# Shaping an antibody against a DUF4160 protein

The surface this antibody covers consists of a helix, neighbouring strands and nearby loops, with a mixture of charged and nonpolar side chains. It belongs to a DUF4160 domain-containing protein from Alphaproteobacteria.

Target: MATVFHSQRRYRVVVYSNDHPPSHVHVLGKGCEARYRLNCPDGPVSLWDYEGDWAFRHIVELGEEIAARLEACCAAWSRIHG

Starting antibody Fv: VH: EVQLVQSGPELKKPGASVKVSCKASGYPSPLYLINWVRQAPGQGLEWMGWIFSPGNKRTYADDFKGRFVFSLDTSVSTAYLQISSLKAEDTAVYYCERASSRGNWGQGTLVTVSS VL: DIQVTQSPSSLSASVGDRVTITCITSTDIIDYLNWYQQKPGKVPKLLISGAQPDGPGVPSRFSGSGSGTDFTLTISSLQPEDVATYYCLQEAGTYFTFGQGTKVEIK

Folding the sequences together gives this model.
């Protein structure tokens, strides 16, 4: 597991070493988890699935933060799974 | 630079229908959480429900089940609120809010229902 | 449904005063509470989501605190431009609930 960044709401955005394509990241925090497809290299970032009692505002914000750091997320995926 | 622009004010008679639009611009995204919020004249904010994409999931507060319908057309980044069988007590400003880090609100749409 | 009790309904304070607004929820909502500001004649604005200030456009004098059932919005030094009605919103349950609002005025 590699942390790509911490969100403004203090969720962790990570890539797992045992994940499989398509390229994606996991977001962990507040007892919740979500997966976002990256669609590397150009996006768009999309929500794959989620678990837990999410504040859905945070799901949208996280999609925005991941998209803003898409290059870093895609680089992290490639370093691990490439 | 996300903006939400709502359709203009509406003057309606009881029993009619109205459709309020809420267009998001400056942000092409497949992720939408749109809250609808009502504010009757001189009153506080009242949460009506939300529509979430992907999957077009919808939740309505109890007072808004039935006559109120949320929809979303992602091809034009526009959310809609339709109110049928309008009543005088539906007179209010209706806001859309796109949940985001900045909390983007539309400018509000005044719907007036009078005989 | 999760009930939200916001207090006070209104307050009047001097420029520079510390102002505290409280929302109490009927059940534990962790930190899923937002604060909104609505200036007279304007649209509402998100100030705080969870226990943190929002990004640009939210002055540092605004802070949120609390978790569980008791939540507080604090304005550390009230300014003339802070005249508004403030609302909390719980986003934890199936249905969201606004507090009834707190009207803040300068005396």
């Amino acid at each position: 597991m590699a942390t790509v960044f911490h969100s403004q709401r203090r969720y962790r955005v990570v890539v797992y070493s045992n994940d499989h394509p398509p390229s994606h990241v996991h977001v962990l925090g507040k007892g919740c988890e979500a997966r976002y497809r990256l669609n590397c290299p150009d996006g768009p970032v999309s929500l794959w699935d989620y678990e837990g009692d999410w504040a859905f505002r945070h799901i949208v914000e996280l999609g925005e933060e991941i998209a803003a750091r898409l290059e870093a997320c895609c680089a992290a995926w490639s370093r691990i799974h490439g | 630079e996300v903006q939400l622009v709502q359709s203009g004010p509406e003057l309606k008679k009881p029993g009619a229908s109205v459709k309020v639009s809420c267009k998001a611009s400056g942000y092409p995204s497949p992720l939408y959480l749109i809250n609808w919020v009502r504010q009757a004249p001189g009153q506080g904010l009242e949460w009506m429900g939300w529509i979430f994409s992907p999957g077009n999931k919808r939740t309505y507060a109890d007072d808004f089940k039935g006559r109120f319908v949320f929809s979303l057309d992602t091809s034009v980044s526009t959310a809609y609120l339709q109110i049928s069988s309008l009543k005088a007590e539906d007179t209010a400003v209706y806001y859309c809010e796109r949940a985001s880090s900045r909390g983007n609100w539309g400018q509000g749409t005044l719907v007036t229902v009078s005989s | 449904d999760i009930q939200v009790t916001q207090s006070p309904s209104s307050l009047s304070a001097s420029v520079g005063d510390r102002v505290t607004i409280t929302c109490i929820t009927s059940t534990d909502i962790i930190d899923y509470l937002n604060w909104y500001q609505q200036k007279p004649g304007k649209v509402p604005k998100l100030l705080i989501s969870g226990a943190q200030p929002d990004g640009p456009g939210v002055p540092s004098r605004f802070s949120g605190s609390g978790s569980g059932t008791d939540f507080t919005l604090t304005i550390s030094s009230l300014q003339p431009e802070d005249v508004a009605t403030y609302y909390c919103l719980q986003e934890a349950g199936t249905y969201f609930t606004f507090g009834q609002g707190t009207k803040v005025e300068i005396k």

Antibody residues are marked HC (heavy chain) or LC (light chain) and numbered sequentially along each chain; unmarked residues are the target's. Every structure and every change in binding here is computed rather than measured.

## Round 1

Q: HC L31 rests on L47, HC F52 on I59; HC S101 grazes E61 and E64, and LC N34 grazes R57. Would predicted binding be better or worse with HC L to V at position 31, F to R at 52 and S to N at 101, plus LC N to G at 34?

A: Far worse, so the start remains the current lead. No reliable bound structure emerges to explain why.

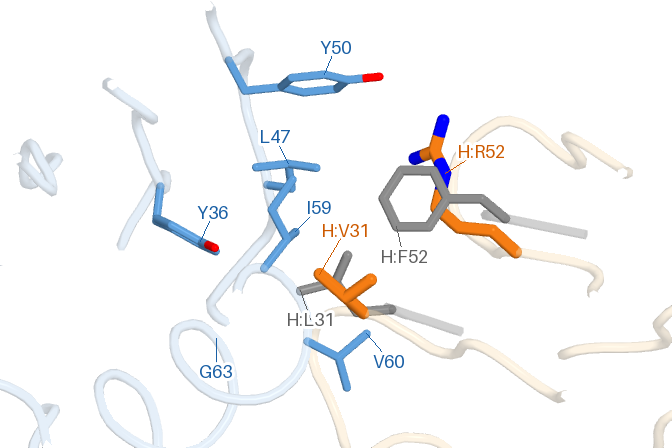
HC L to V at 31 and F to R at 52 near L47 and I59, with old side chains gray, new ones orange and target residues blue. The close-ups each come from a single predicted structure, whose polar contacts are dashed; the text counts only contacts that most of the models share.

## Round 2

Q: HC A99 contacts R57, LC Y32 contacts K30 and A55, and LC P53 has no steady partner. If we can only afford improvements, does HC A to I at position 99, with LC Y to R at 32 and P to R at 53, qualify?

A: It qualifies: predicted binding rises, and this becomes the current lead. HC I99 still meets R57, LC R32 brushes D53 and A55, and LC R53 sits near the like-charged R9. These contacts do not readily explain the gain.

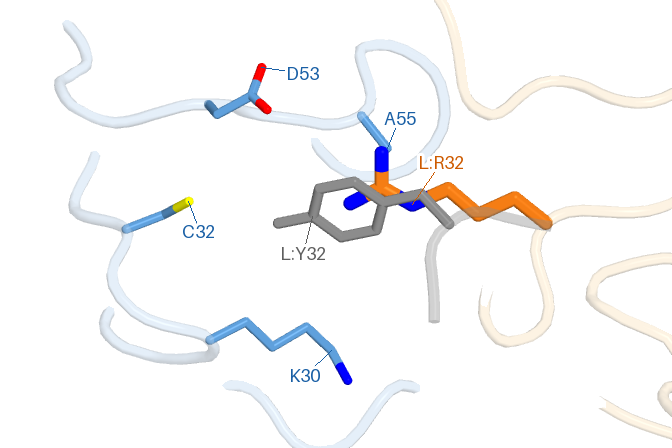
LC Y to R at 32, with K30, D53 and A55.

## Round 3

Q: HC L31 now lies against V60. HC S100 makes a backbone hydrogen bond with R57, HC S101 hydrogen-bonds to E64, and LC G55 has no steady contact. Do HC L to I at position 31, S to G at 100 and S to L at 101, plus LC G to E at 55, raise predicted binding?

A: They do, and all carry forward. HC I31 adds Y36, S46 and L47, while HC L101 covers Q8, E61, E64 and E65, keeping a backbone hydrogen bond to E64. HC G100 and LC E55 touch only lightly. Broader packing probably helps, though no substitution is isolated.

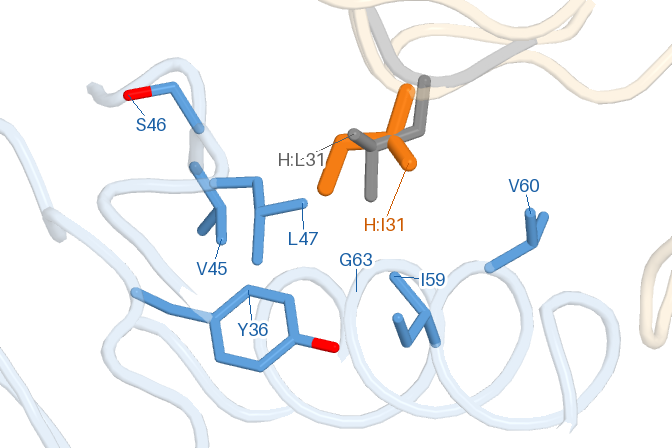
HC L to I at 31, with Y36, S46, L47 and V60.

## Round 4

Q: HC S29 has no steady partner, HC I99 meets R57, HC L101 covers Q8 and the helix glutamates, and LC R32 now salt-bridges D53. Would HC S to G at position 29, I to S at 99 and L to I at 101, plus LC R to Y at 32, help or hurt?

A: They hurt predicted binding badly. HC S99 hydrogen-bonds to R57, but HC I101 stops packing against Q8 and E64, and LC Y32 leaves D53 for K30 and H58. Those losses may outweigh the new bond.

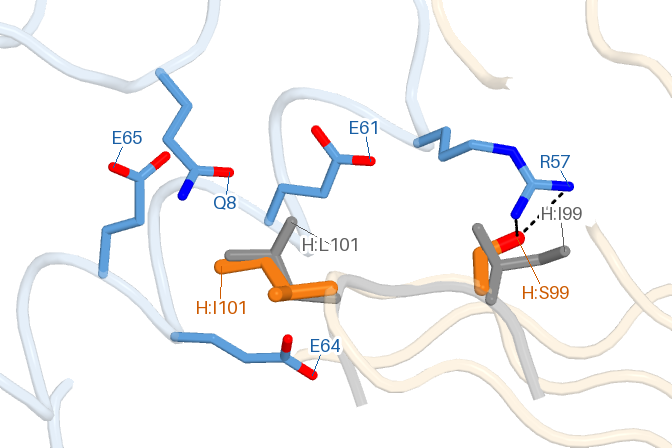
HC L to I at 101 and I to S at 99, with R57, E61, E64 and E65.

## Round 5

Q: LC G93 makes no lasting target contact. On a budget reserved for gains, does LC G to S at position 93 qualify?

A: No, predicted binding is about flat, and the current lead stays. The serine finds no partner either, which probably explains it.

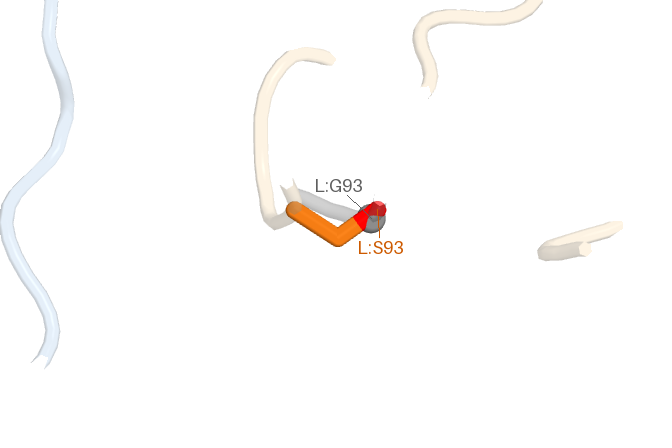
LC G to S at 93, with no target residue close enough to draw.

## Round 6

Q: HC F52 presses on L47 and I59, LC N34 grazes R57, and LC S49 hydrogen-bonds to R9. Does HC F to L at position 52, with LC N to D at 34 and S to L at 49, raise modelled binding?

A: No, it lowers it sharply. HC L52 reaches only F56, LC D34 salt-bridges R57, and LC L49 trades R9 for R57. LC R32 also loses its bonds to D53. The new charge pair apparently cannot repay these losses.

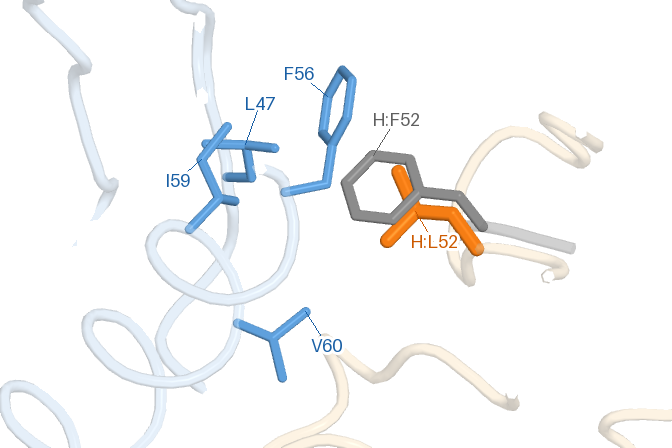
HC F to L at 52, with L47, F56 and I59.

## Round 7

Q: HC G103 has no steady target contact. Hypothetically, would HC G to D at position 103 make binding worse or better?

A: Better, by prediction, and it joins the current lead. HC D103 forms a salt bridge with R57, the likely source of the gain. Other contacts shift too: HC P28 and HC S29 settle against E64.

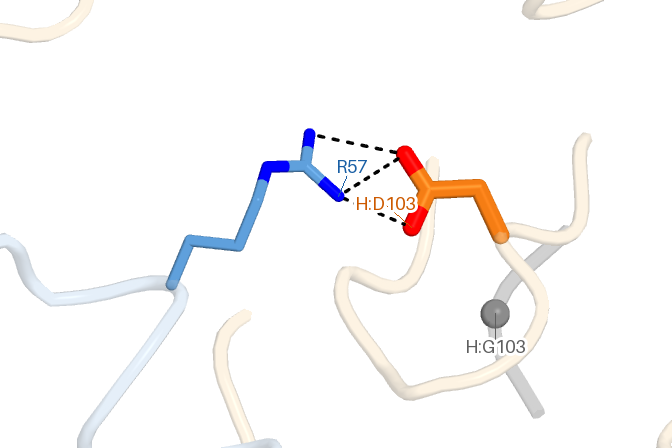
HC G to D at 103, with R57.

## Round 8

Q: HC F52 nestles against L47, F56 and I59. If only tighter binders are worth making, does HC F to I at position 52 qualify?

A: No, computed binding falls steeply. HC I52 merely skims V60, and HC P54 loses L47. Since this substitution stands alone, hydrophobicity seems insufficient here: the patch probably needs the ring's reach and flat shape.

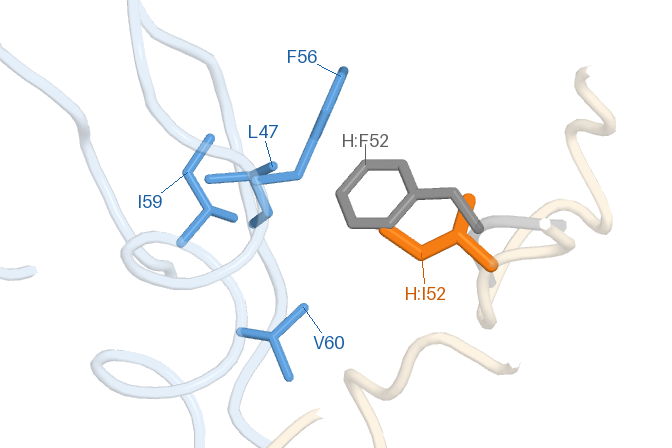
HC F to I at 52, with L47, F56, I59 and V60.

## Round 9

Q: HC I31 contacts Y36, S46 and L47, HC F52 covers its nonpolar patch, and HC D103 pairs with R57. Do HC I to L at position 31, F to Q at 52 and D to Y at 103 raise predicted binding?

A: No, they lower it greatly. HC L31 shifts to V60, HC Q52 loses steady contact, and HC Y103 hydrogen-bonds to R9, R57 and E61. Those bonds seem a poor exchange for the lost packing and salt bridge.

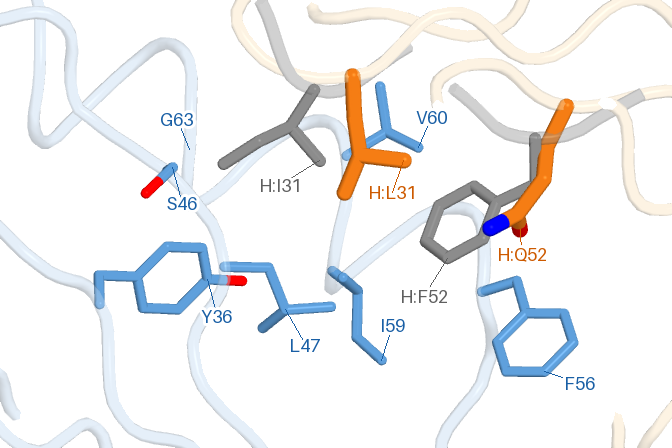
HC I to L at 31 and F to Q at 52, with Y36, L47, F56 and V60.

## Round 10

Q: HC Y32 only brushes V60. Would HC Y to K at position 32 leave binding better or worse?

A: Far worse, in the prediction. The lysine also brushes V60, so the contacts offer no explanation. Perhaps the tyrosine supports its own loop.

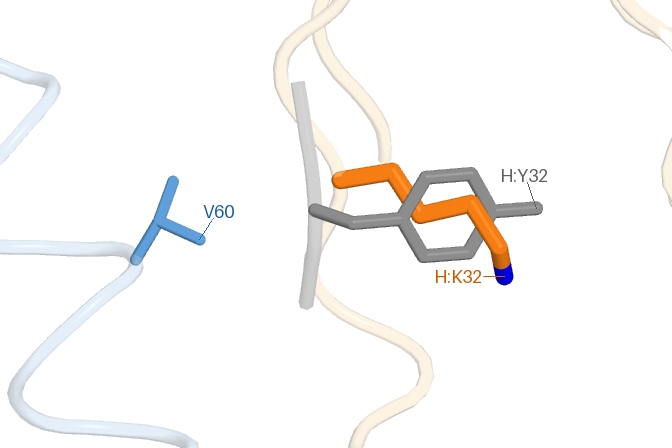
HC Y to K at 32, with V60.

## Round 11

Q: HC Y32 skims V60, HC I99 meets R57, and LC R32 engages D53, W54 and A55. With funds only for improvements, do HC Y to I at position 32 and I to F at 99, plus LC R to N at 32, qualify?

A: No, predicted binding goes down. Both HC positions keep their contacts, but LC N32 lets go of the target loop. Losing the arginine's length and charge may contribute.

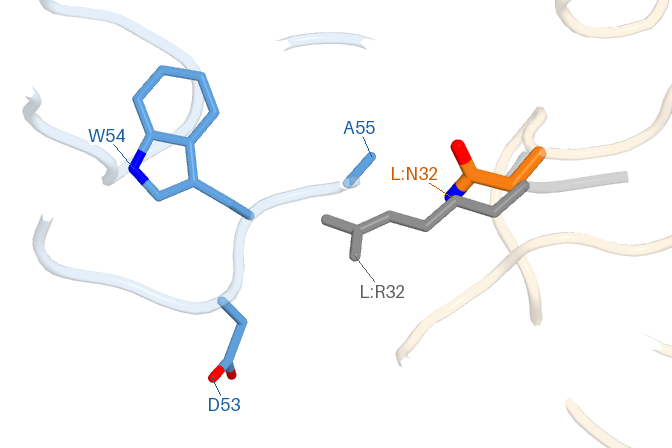
LC R to N at 32, with D53, W54 and A55.

## Round 12

Q: HC P28 leans on E64, HC Y32 grazes V60, and HC L101 spans E61, E64 and E65. Do HC P to T at position 28, Y to F at 32 and L to A at 101 raise modelled binding?

A: No, it drops substantially. HC T28 leaves E64, HC F32 still grazes V60, and HC A101 retains only the backbone bond to E64. Lost packing along the helix is a plausible cause.

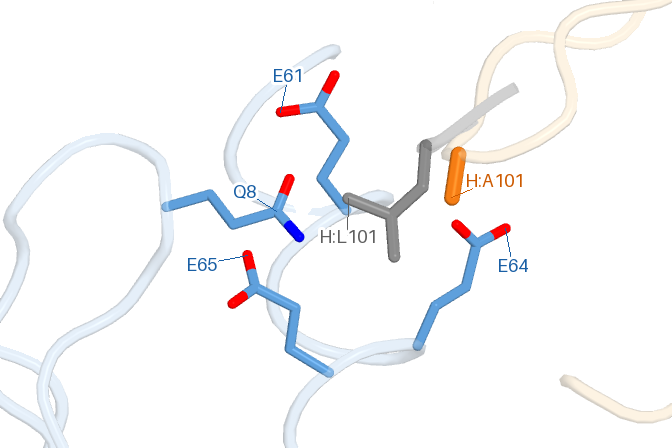
HC L to A at 101, with E61, E64 and E65.

## Round 13

Q: HC I31 sits against Y36, S46 and L47. Would HC I to V at position 31 make predicted binding worse or better?

A: Neither, and the current lead stays. The shorter valine loses Y36 but keeps S46 and L47, while HC P30 picks up V45. The Y36 contact appears dispensable.

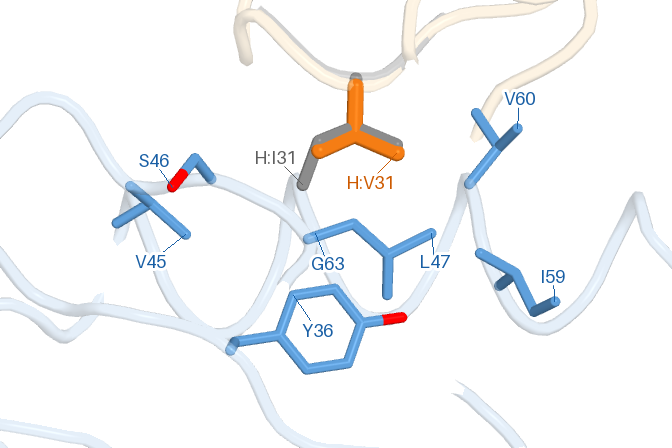
HC I to V at 31, with Y36, S46 and L47.

## Round 14

Q: HC I99 and HC D103 engage R57, while HC L101 covers the helix glutamates. If we pay only for gains, do HC I to T at position 99, L to R at 101 and D to F at 103 qualify?

A: No, predicted binding plunges. HC T99 and HC R101 preserve their contacts, but HC F103 can only pack against R57. Losing that salt bridge, and the one from LC R32 to D53, may be responsible.

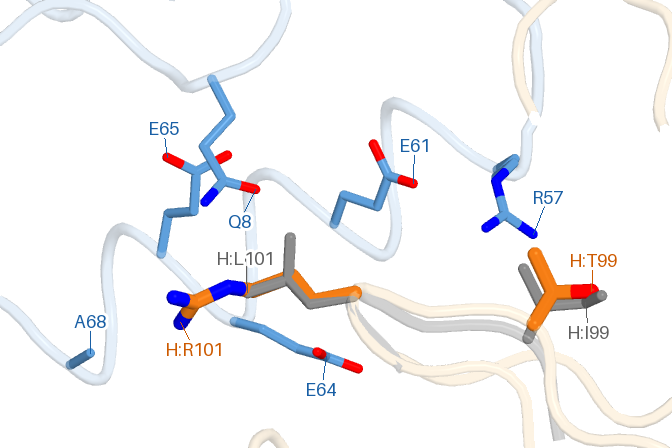
HC L to R at 101 and I to T at 99, with R57, E61, E64 and E65.

## Round 15

Q: HC I99 meets R57, HC G100 lightly touches the helix, and LC S49 hydrogen-bonds to R9. Do HC I to V at position 99 and G to L at 100, plus LC S to G at 49, raise computed binding?

A: No, they weaken it severely. HC V99 adds V60, and LC G49 bonds to R9 through backbone. HC L100 lands on E64, which loses HC P28, HC S29 and its salt bridge to HC R98. The leucine may crowd them out.

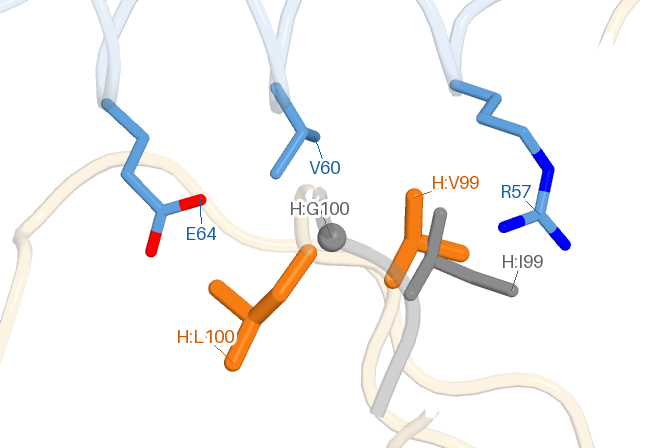
HC I to V at 99 and G to L at 100, with R57, V60 and E64.

## What this target wants

The best design is that of round 7, which also carries the substitutions of rounds 2 and 3. It is predicted to bind far better than the start.

Final design: VH: EVQLVQSGPELKKPGASVKVSCKASGYPSPIYLINWVRQAPGQGLEWMGWIFSPGNKRTYADDFKGRFVFSLDTSVSTAYLQISSLKAEDTAVYYCERIGLRDNWGQGTLVTVSS VL: DIQVTQSPSSLSASVGDRVTITCITSTDIIDRLNWYQQKPGKVPKLLISGAQRDEPGVPSRFSGSGSGTDFTLTISSLQPEDVATYYCLQEAGTYFTFGQGTKVEIK

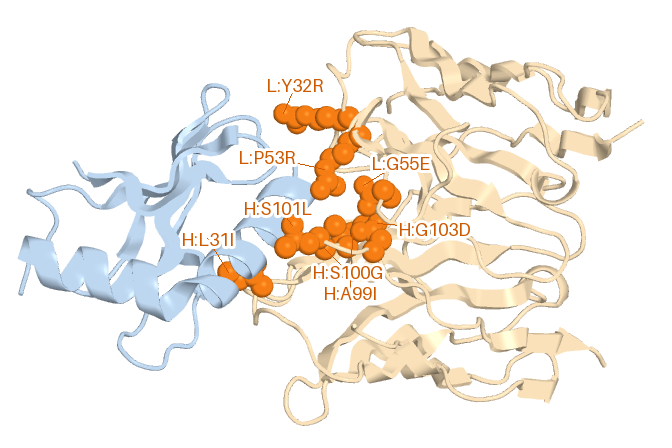
The final complex, with the target pale blue, the binder pale orange and side chains that differ from the start as orange spheres.

The predictions favor phenylalanine at HC 52 against L47, F56 and I59, with HC L33 and HC W50 also covering F56, and isoleucine or valine at HC 31 beside S46 and L47. They favor matched charges too: HC D103 and LC E91 with R57, HC R98 with E64, and LC R32 with D53. Along the helix, they suggest nonpolar HC I99 and HC L101 flanking a small HC G100, though that evidence comes from combined substitutions.

They argue against replacing the ring at HC 52, putting lysine at HC 32, or giving up established packing and salt bridges for a new polar contact.